Tuning a nanobody against an AMIN domain-containing protein

A loop tryptophan, neighbored by strands bearing both hydrophobic and polar side chains, marks the binding site on this AMIN domain-containing protein from a Deltaproteobacteria bacterium.

Target sequence: MKRRYVLLSVFLATTSASAAVIRPSMRHEAGGQQTRRYVTEGFFVGGERTVTAAKLTDIRRAKSGDGSERVVFDLSSIADDKEAMPYFQVQAAPEEGRFIVSIWANVAYDFEPARVSKMFAKSGHFKRLNVLPRVEEGLTIIELTLADSASKKKPKFEVFRLSGPSRIIMDIL

Starting nanobody: QVQLQESGGGLVQPGGSLRLSCAASGSISSFILVGWYRQPPGKQREWVATIFGLGPTFYADSVKGRFAISRDNAKNTVYLQMNDLKPEDTAVYYCNALSLSSESWGQGTQVTVSS

Here is the predicted structure of the unmutated complex.
Amino acid sequence: MKRRYVLLSVFLATTSASAAVIRPSMRHEAGGQQTRRYVTEGFFVGGERTVTAAKLTDIRRAKSGDGSERVVFDLSSIADDKEAMPYFQVQAAPEEGRFIVSIWANVAYDFEPARVSKMFAKSGHFKRLNVLPRVEEGLTIIELTLADSASKKKPKFEVFRLSGPSRIIMDIL
Amino acid sequence: QVQLQESGGGLVQPGGSLRLSCAASGSISSFILVGWYRQPPGKQREWVATIFGLGPTFYADSVKGRFAISRDNAKNTVYLQMNDLKPEDTAVYYCNALSLSSESWGQGTQVTVSS
């Protein structure tokens, strides 16, 4: 009877210090309604890879009486499917003081980045918004930079989507 | 800063295959996305394919069905499998990565498809 000893490598539990490794607990689905199940970290994802004709037409911001804020990403209608949503993800990077929004859509022809940036001057949570189009991919990256006071609070957020018209909604507390 | 290095380019006959590799100096599972671009001779650089850190993949129409982007997180490497290569696929191929803190480009690898 031949005994074959498999050399068991000692698994040094080298904890990778890579803080941005995606774990299943950090992935959240952006549903069709507000749930008020806020998180402090991870990614919200939604939409469909096959939706390629939508455009990002506007980014809006509103403040609630309780100090929370709503950021709305408006999408153009797709003629035969009013609930169509391009792929998107919203990543919290609180250690970096930012949120990164990725939308698989180009900006619309009449999109006005300067007006959008000016609107964030009155935000309690954000000090800056940058729109970073990747036109050949059909992708828009939006960087939301937290105000220093908001970054220290480790804000909670939720992302969901609505139809009629198509919108991506980010609520931040 | 994350550094990217492409490899696997070369000379191949029409209808042949190549696999390009993009090796990263850091963990690729922390990237928002990794993309492949190419610059044909005398032309502007153009997008080829993108893989998101969450897994979804996207392709330019000109390569859809022929090219496949994938990743190996353990090796910190993104691949571009190129099948059914055509002379118009001749280009320098670049990988591009977007992380939370920065955007990085590789130096490129030449692909030549010639009969």
């Amino acid at each position: 009877m031949k005994r074959r000893y498999v050399l068991l490598s000692v698994f040094l539990a080298t904890t990778s210090a890579s803080a941005a490794v995606i774990r299943p607990s950090m992935r959240h689905e952006a549903g069709g309604q507000q749930t008020r199940r806020y998180v402090t970290e991870g990614f919200f994802v939604g939409g469909e890879r096959t939706v390629t004709a939508a455009k990002l037409t506007d980014i809006r911001r509103a403040k609630s009486g309780d100090g929370s804020e709503r950021v709305v990403f408006d999408l153009s209608s797709i003629a035969d499917d009013k609930e169509a949503m391009p792929y998107f993800q919203v990543q919290a990077a609180p250690e970096e003081g930012r949120f990164i929004v990725s939308i698989w859509a180009n900006v619309a022809y009449d999109f006005e980045p300067a007006r959008v940036s000016k609107m964030f001057a009155k935000s309690g949570h954000f000090k800056r918004l940058n729109v970073l189009p990747r036109v050949e991919e059909g992708l828009t990256i939006i960087e939301l930079t937290l105000a220093d006071s908001a970054s220290k609070k480790k804000p909670k957020f939720e992302v969901f989507r609505l139809s009629g018209p198509s919108r991506i909604i980010m609520d931040i507390l | 800063q994350v550094q990217l290095q492409e490899s696997g380019g070369g000379l191949v006959q029409p209808g042949g295959s190549l696999r390009l590799s993009c090796a990263a100096s850091g963990s690729i599972s922390s990237f928002i996305l990794v993309g492949w671009y190419r610059q044909p001779p005398g032309k502007q650089r153009e997008w080829v394919a993108t893989i998101f850190g969450l897994g979804p993949t996207f392709y330019a129409d000109s390569v859809k069905g022929r090219f496949a982007i994938s990743r190996d997180n353990a090796k910190n490497t993104v691949y571009l499998q190129m099948n059914d290569l055509k002379p118009e696929d001749t280009a320098v191929y670049y990988c591009n990565a977007l992380s939370l803190s920065s955007e990085s480009w590789g130096q490129g690898t030449q692909v030549t498809v010639s009969s």

All structures and outcomes here are computed by a structural model, plausible but never measured. Numbering runs sequentially along each chain rather than following an antibody scheme.

At the start, that tryptophan, Trp104, lies against the binder's Trp47, Thr50, Phe52 and Phe58. Target Arg134 forms hydrogen bonds with binder Tyr37 and Asn96 and a salt bridge with binder Glu103. Each step mutates the working design, the best so far, and is compared with it.

1. What comes of L33F+G53A+S102G, one mutation in each of the binder's CDR loops? The set is predicted to be beneficial and becomes the working design. In CDR1, Leu33 only grazes target Arg134 and Leu139, whereas the broader Phe33 ring rests against both and reaches target Ile141. Neither Ala53 in CDR2 nor Gly102 in CDR3 holds a lasting contact here. Elsewhere, binder Leu100 gains contact with target Glu96, and binder Thr50 loses a hydrogen bond to target Glu137. Fuller packing by Phe33 is a plausible explanation, but its contribution is not isolated.

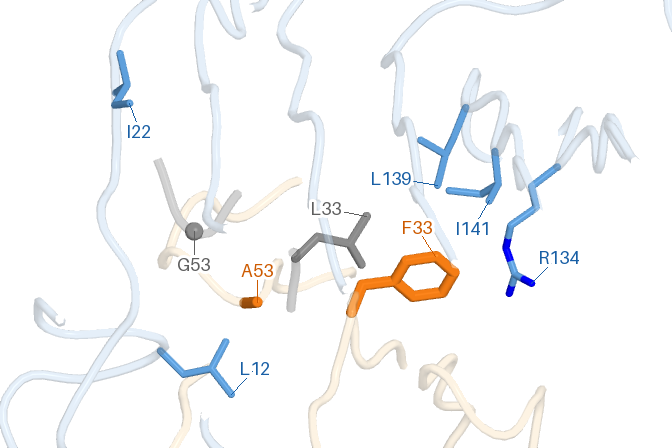
L33F and G53A are shown near target Ile22, Arg134, Leu139 and Ile141, with old side chains gray, new ones orange and target residues blue. These views use one predicted model apiece and draw its polar contacts as dashes; the text counts only contacts that most of the models share.

2. How does I32Y in CDR1 fare? It is predicted to be strongly deleterious, so Ile32 stays. Both side chains contact Ile100 on a target strand, but with tyrosine the binder sits differently. The long, rigid ring may need more room than the original arrangement offers.

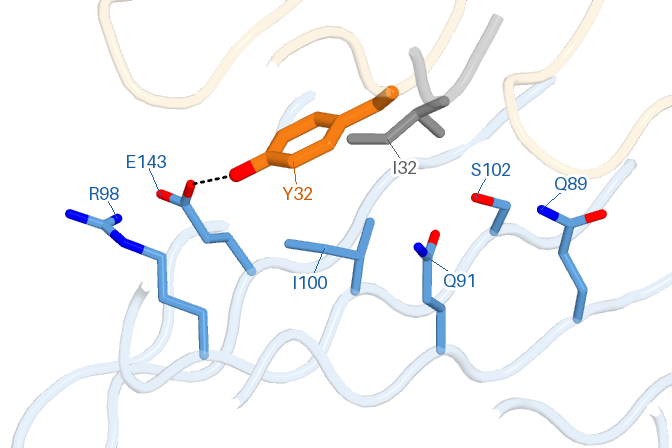
I32Y is shown with target Gln89, Gln91, Arg98 and Ile100.

3. What does L100E do in CDR3? The mutation is predicted to destabilize the complex severely and is dropped. Binder Leu100 lies against target Ala93, Glu96 and Ile100, while the glutamate variant cannot be placed reliably, leaving its contacts unknown. A negative charge probably suits neither the nonpolar side chains of this patch nor its glutamate.

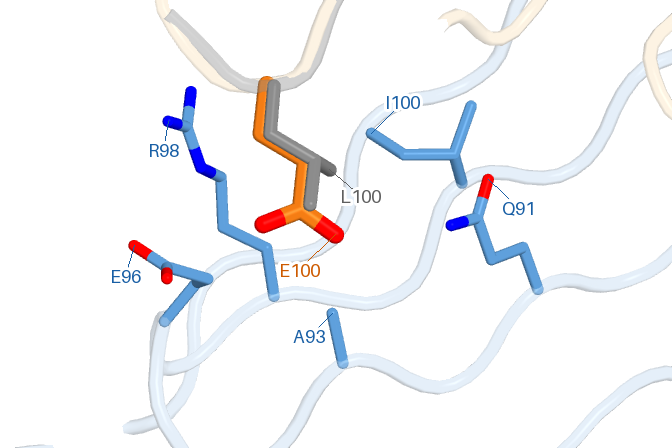
L100E is laid onto the earlier pose beside target Ala93, Glu96, Arg98 and Ile100.

4. What if F52Y adds a hydroxyl in CDR2? This is predicted to stabilize the complex, and Tyr52 joins the working design. Like phenylalanine, it nestles against target Tyr87, Gln89 and Trp104. It gives up contact with target Leu139 but forms hydrogen bonds to target Ser102 and Trp104. Binder Thr50 also settles against Trp104, while binder Leu100 parts from target Ile100. The likely advantage is that tyrosine finds polar partners while preserving most of the aromatic packing.

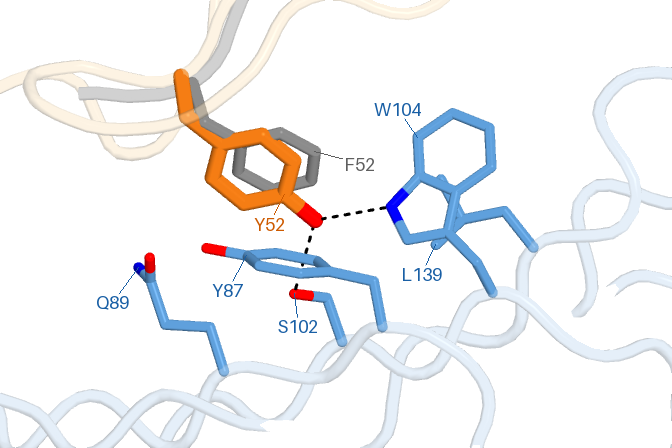
F52Y is shown with target Tyr87, Gln89, Ser102 and Trp104, the old binder laid onto the new pose.

5. How does the complex respond to T50S in CDR2? The effect is predicted to be highly deleterious, and Thr50 is kept. Threonine leans on target Trp104, whereas serine, a methyl group smaller, merely brushes target Glu137. The binder moves, and its Phe33, Trp47 and Tyr52 lose contact with target Leu139, Trp104 and Tyr87, respectively. Threonine may therefore help seat the larger residues around it.

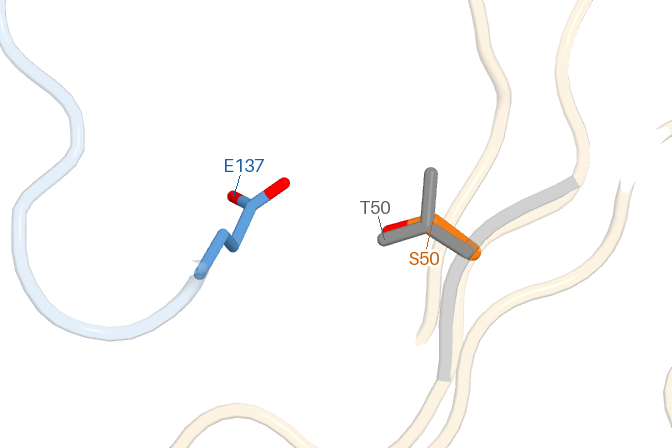
T50S is shown near target Glu137, the old binder laid onto the new pose.

6. What follows from Y52I in CDR2? It is predicted to destabilize the complex greatly, so Tyr52 remains. Isoleucine still touches target Tyr87 and Trp104, but the contact with target Gln89 and the hydrogen bonds to target Ser102 and Trp104 disappear, and the pose changes. Since phenylalanine also serves here, hydrophobicity alone seems insufficient without the reach and flat face of a ring.

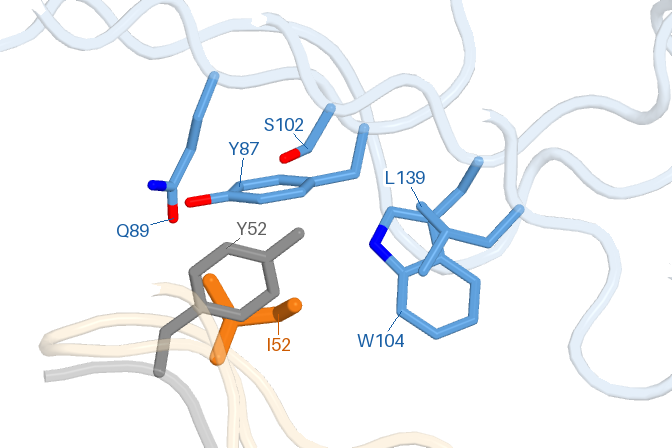
Y52I is shown among target Tyr87, Gln89, Ser102 and Trp104.

7. Where does L100V in CDR3 lead? Valine is predicted to be beneficial and is carried forward. It retains leucine's contacts with target Ala93 and Glu96 and the backbone hydrogen bond to target Arg98, while trading target Gln91 for target Ile100. Its shorter, beta-branched side chain may fit this patch more snugly, exchanging a polar neighbor for a hydrophobic one.

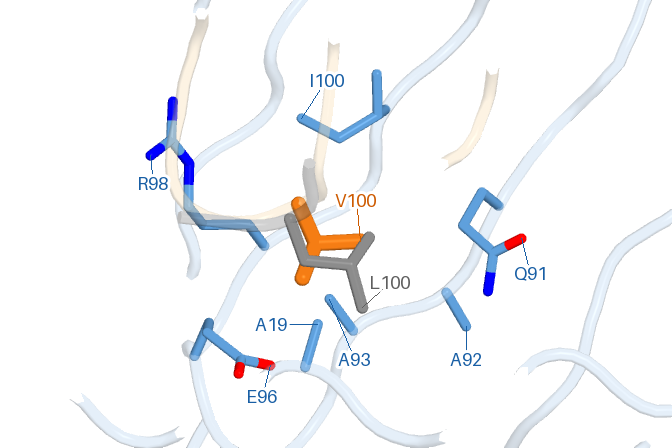
L100V is shown with target Gln91, Ala93, Glu96, Arg98 and Ile100.

8. What is the joint effect of T50V+Y52L+F58Y in CDR2? Together they are predicted to be strongly deleterious, and none is adopted. Val50 still meets target Trp104. Leu52 keeps tyrosine's packing partners but lacks its hydrogen bonds. Tyr58 stays on Trp104 and hydrogen-bonds to target Arg49, but loses the contact Phe58 makes with target Tyr87. In the altered pose, binder Phe33, Trp47 and Asn96 lose their links to target Ile141, Trp104 and Arg134, respectively. Removing the ring at position 52 echoes step 6, though any of the mutations could contribute.

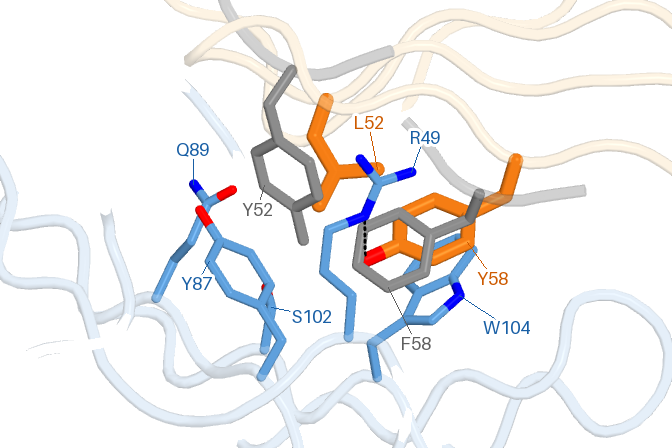
Y52L and F58Y are shown with target Arg49, Tyr87, Gln89, Ser102 and Trp104.

9. What about F58M alone in CDR2? Methionine is predicted to destabilize the complex sharply, so Phe58 stays. The phenyl ring lies against target Arg49, Tyr87 and Trp104, all loop residues, whereas the variant yields no dependable binding geometry. A flexible chain probably cannot replace the flat surface that aromatic and guanidinium groups favor.

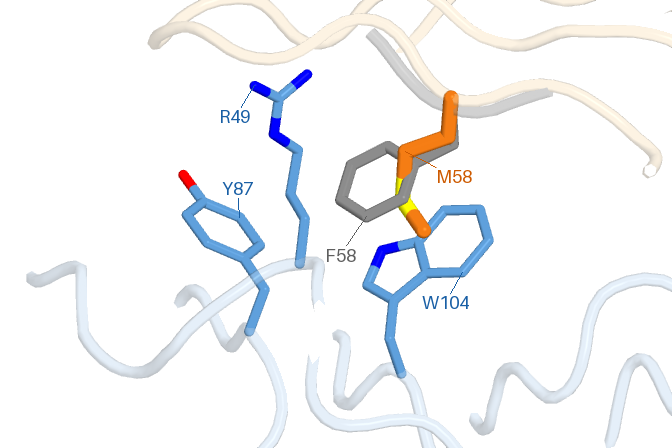
F58M is laid onto the earlier pose beside target Arg49, Tyr87 and Trp104.

10. How does P56F+N96Y+G102Y, spanning CDR2 and CDR3, turn out? It is predicted to be very deleterious and is set aside. Phe56 touches target Arg49 and Tyr87 as proline does, Tyr96 preserves a hydrogen bond to target Arg134, and binder position 102 still has no steady partner. The binder repositions, however, gaining hydrogen bonds from CDR1 to target Ala20, Gln89 and Gln91, while its Tyr52 loses its hydrogen bonds and its Phe33 leaves target Ile141. The added bulk may displace more valuable contacts than it creates, but no single mutation can be blamed.

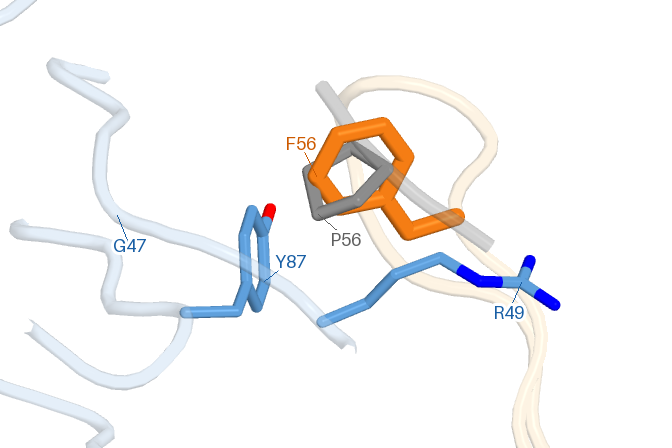
P56F is shown with target Gly47, Arg49 and Tyr87.

11. What happens with P56R+L98H+E103Y in the same loops? The combination is predicted to destabilize the complex heavily, leaving the working design unchanged. Beforehand, binder Pro56 contacts target Arg49 and Tyr87, binder Leu98 contacts target Ile141, and binder Glu103 pairs with target Arg134. The variant has no trustworthy placement. Repulsion between arginines, a more polar neighbor for Ile141 and removal of the salt bridge are all possible causes.

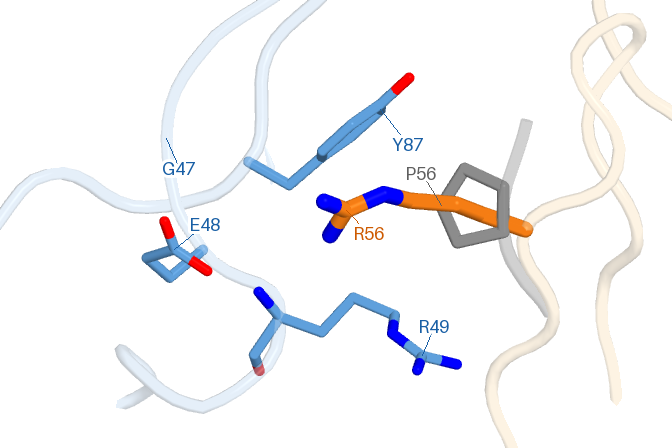
P56R is laid onto the earlier pose near target Glu48, Arg49 and Tyr87.

12. What does S29K bring to CDR1? Lysine is predicted to be severely deleterious and is discarded. Binder Ser29 sits against target Val21, and its backbone hydrogen-bonds to that of target Ile22. Lys29 maintains neither interaction. A small side chain may be what lets the two backbones approach so closely.

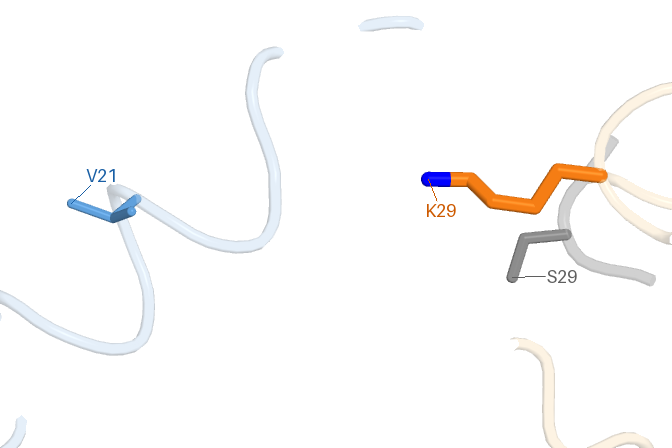
S29K is shown beside target Val21.

13. How does the design take T57Y+V100L+S101D, in CDR2 and CDR3? These mutations are predicted to destabilize the complex greatly and are not kept. In the working design, the backbones of Thr57 and Val100 hydrogen-bond to target Arg49 and Arg98, respectively, and Ser101 only skims the latter. The variant cannot be positioned with confidence, so contacts do not explain the result. V100L reverses step 7, but earlier working designs accommodate leucine, which points toward the other mutations or the combination.

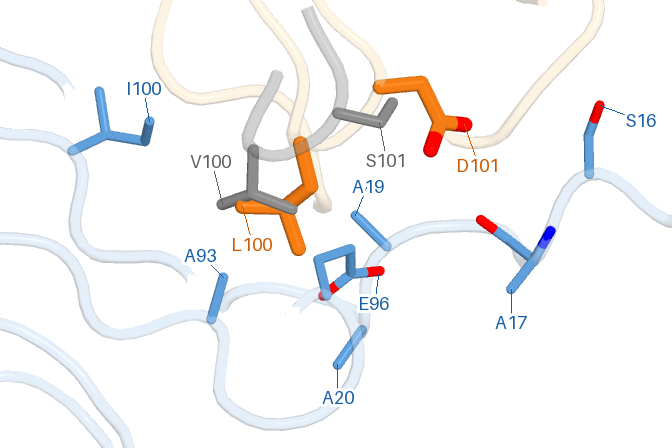
V100L and S101D are laid onto the earlier pose near target Ala93, Glu96 and Ile100.

14. What is the effect of I32S in CDR1? It is predicted to be roughly neutral, and the working design retains Ile32. Isoleucine's packing against target Gln91 and Ile100 gives way to a hydrogen bond with Gln91, and binder Leu54 picks up contact with target Arg27. These gains may offset the lost packing. Taken with step 2, this suggests that the position tolerates shrinking better than enlargement.

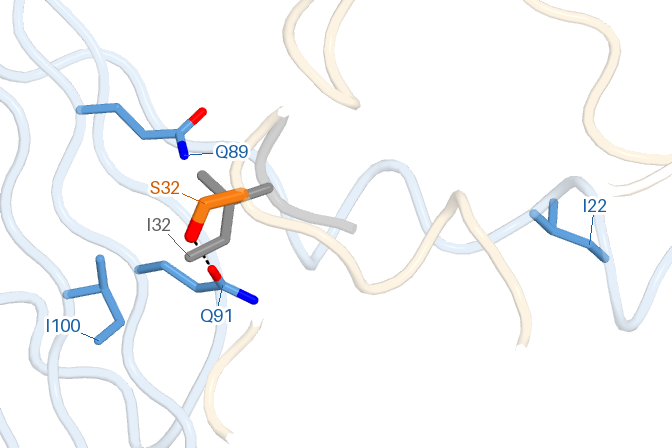
I32S is shown with target Ile22, Gln89, Gln91 and Ile100.

15. How does T50S in CDR2 behave now that the binder carries Val100? Once more it is predicted to be strongly deleterious, and Thr50 stays. This time binder Ser50 and Trp47 both hydrogen-bond to target Glu137, but both positions lose contact with target Trp104. The binder shifts, its Tyr37 no longer rests against Glu137, and its Tyr52 loses the hydrogen bond to target Ser102. New polar contacts apparently do not repay the disturbed packing around the target's tryptophan.

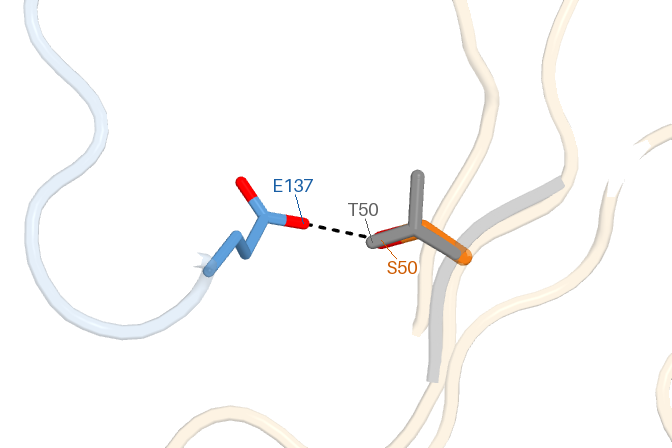
T50S appears beside target Glu137, the old binder laid onto the new pose.

The best design carries L33F+F52Y+G53A+L100V+S102G, which together are predicted to stabilize the complex greatly relative to the start, with a confidently modelled interface.

Final sequence: QVQLQESGGGLVQPGGSLRLSCAASGSISSFIFVGWYRQPPGKQREWVATIYALGPTFYADSVKGRFAISRDNAKNTVYLQMNDLKPEDTAVYYCNALSVSGESWGQGTQVTVSS

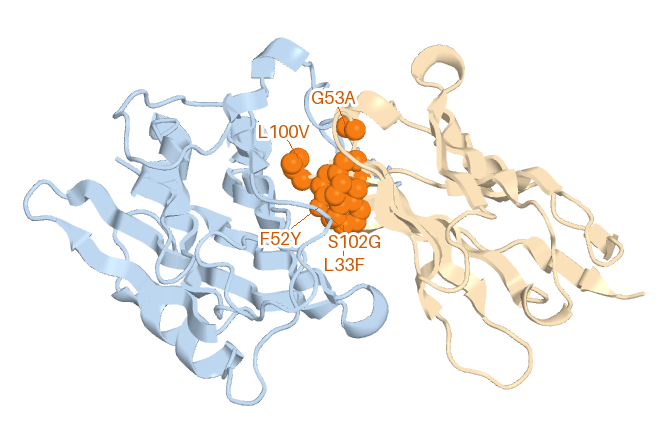
The whole final complex is shown with the target pale blue, the binder pale orange and side chains that differ from the start as orange spheres.

The predictions favor a binder that surrounds target Trp104 with Trp47, Thr50, Tyr52 and Phe58. Position 50 does best with threonine, position 52 with a ring that can also hydrogen-bond, and position 58 with phenylalanine. Around target Arg134, the favored design combines packing by Phe33 with polar contacts from Tyr37, Asn96 and Glu103, and its Leu98 covers target Ile141, although none of these is tested alone. A compact hydrophobic residue is preferred at binder position 100 and a small one at 29, while 32 accepts isoleucine or serine.

On the binder, the predictions argue against glutamate at 100, lysine at 29, a bulky ring at 32, serine at 50 and nonaromatic replacements at 52 or 58. Extra hydrogen bonds are expected to help only when the packing around target Trp104 and Arg134 survives.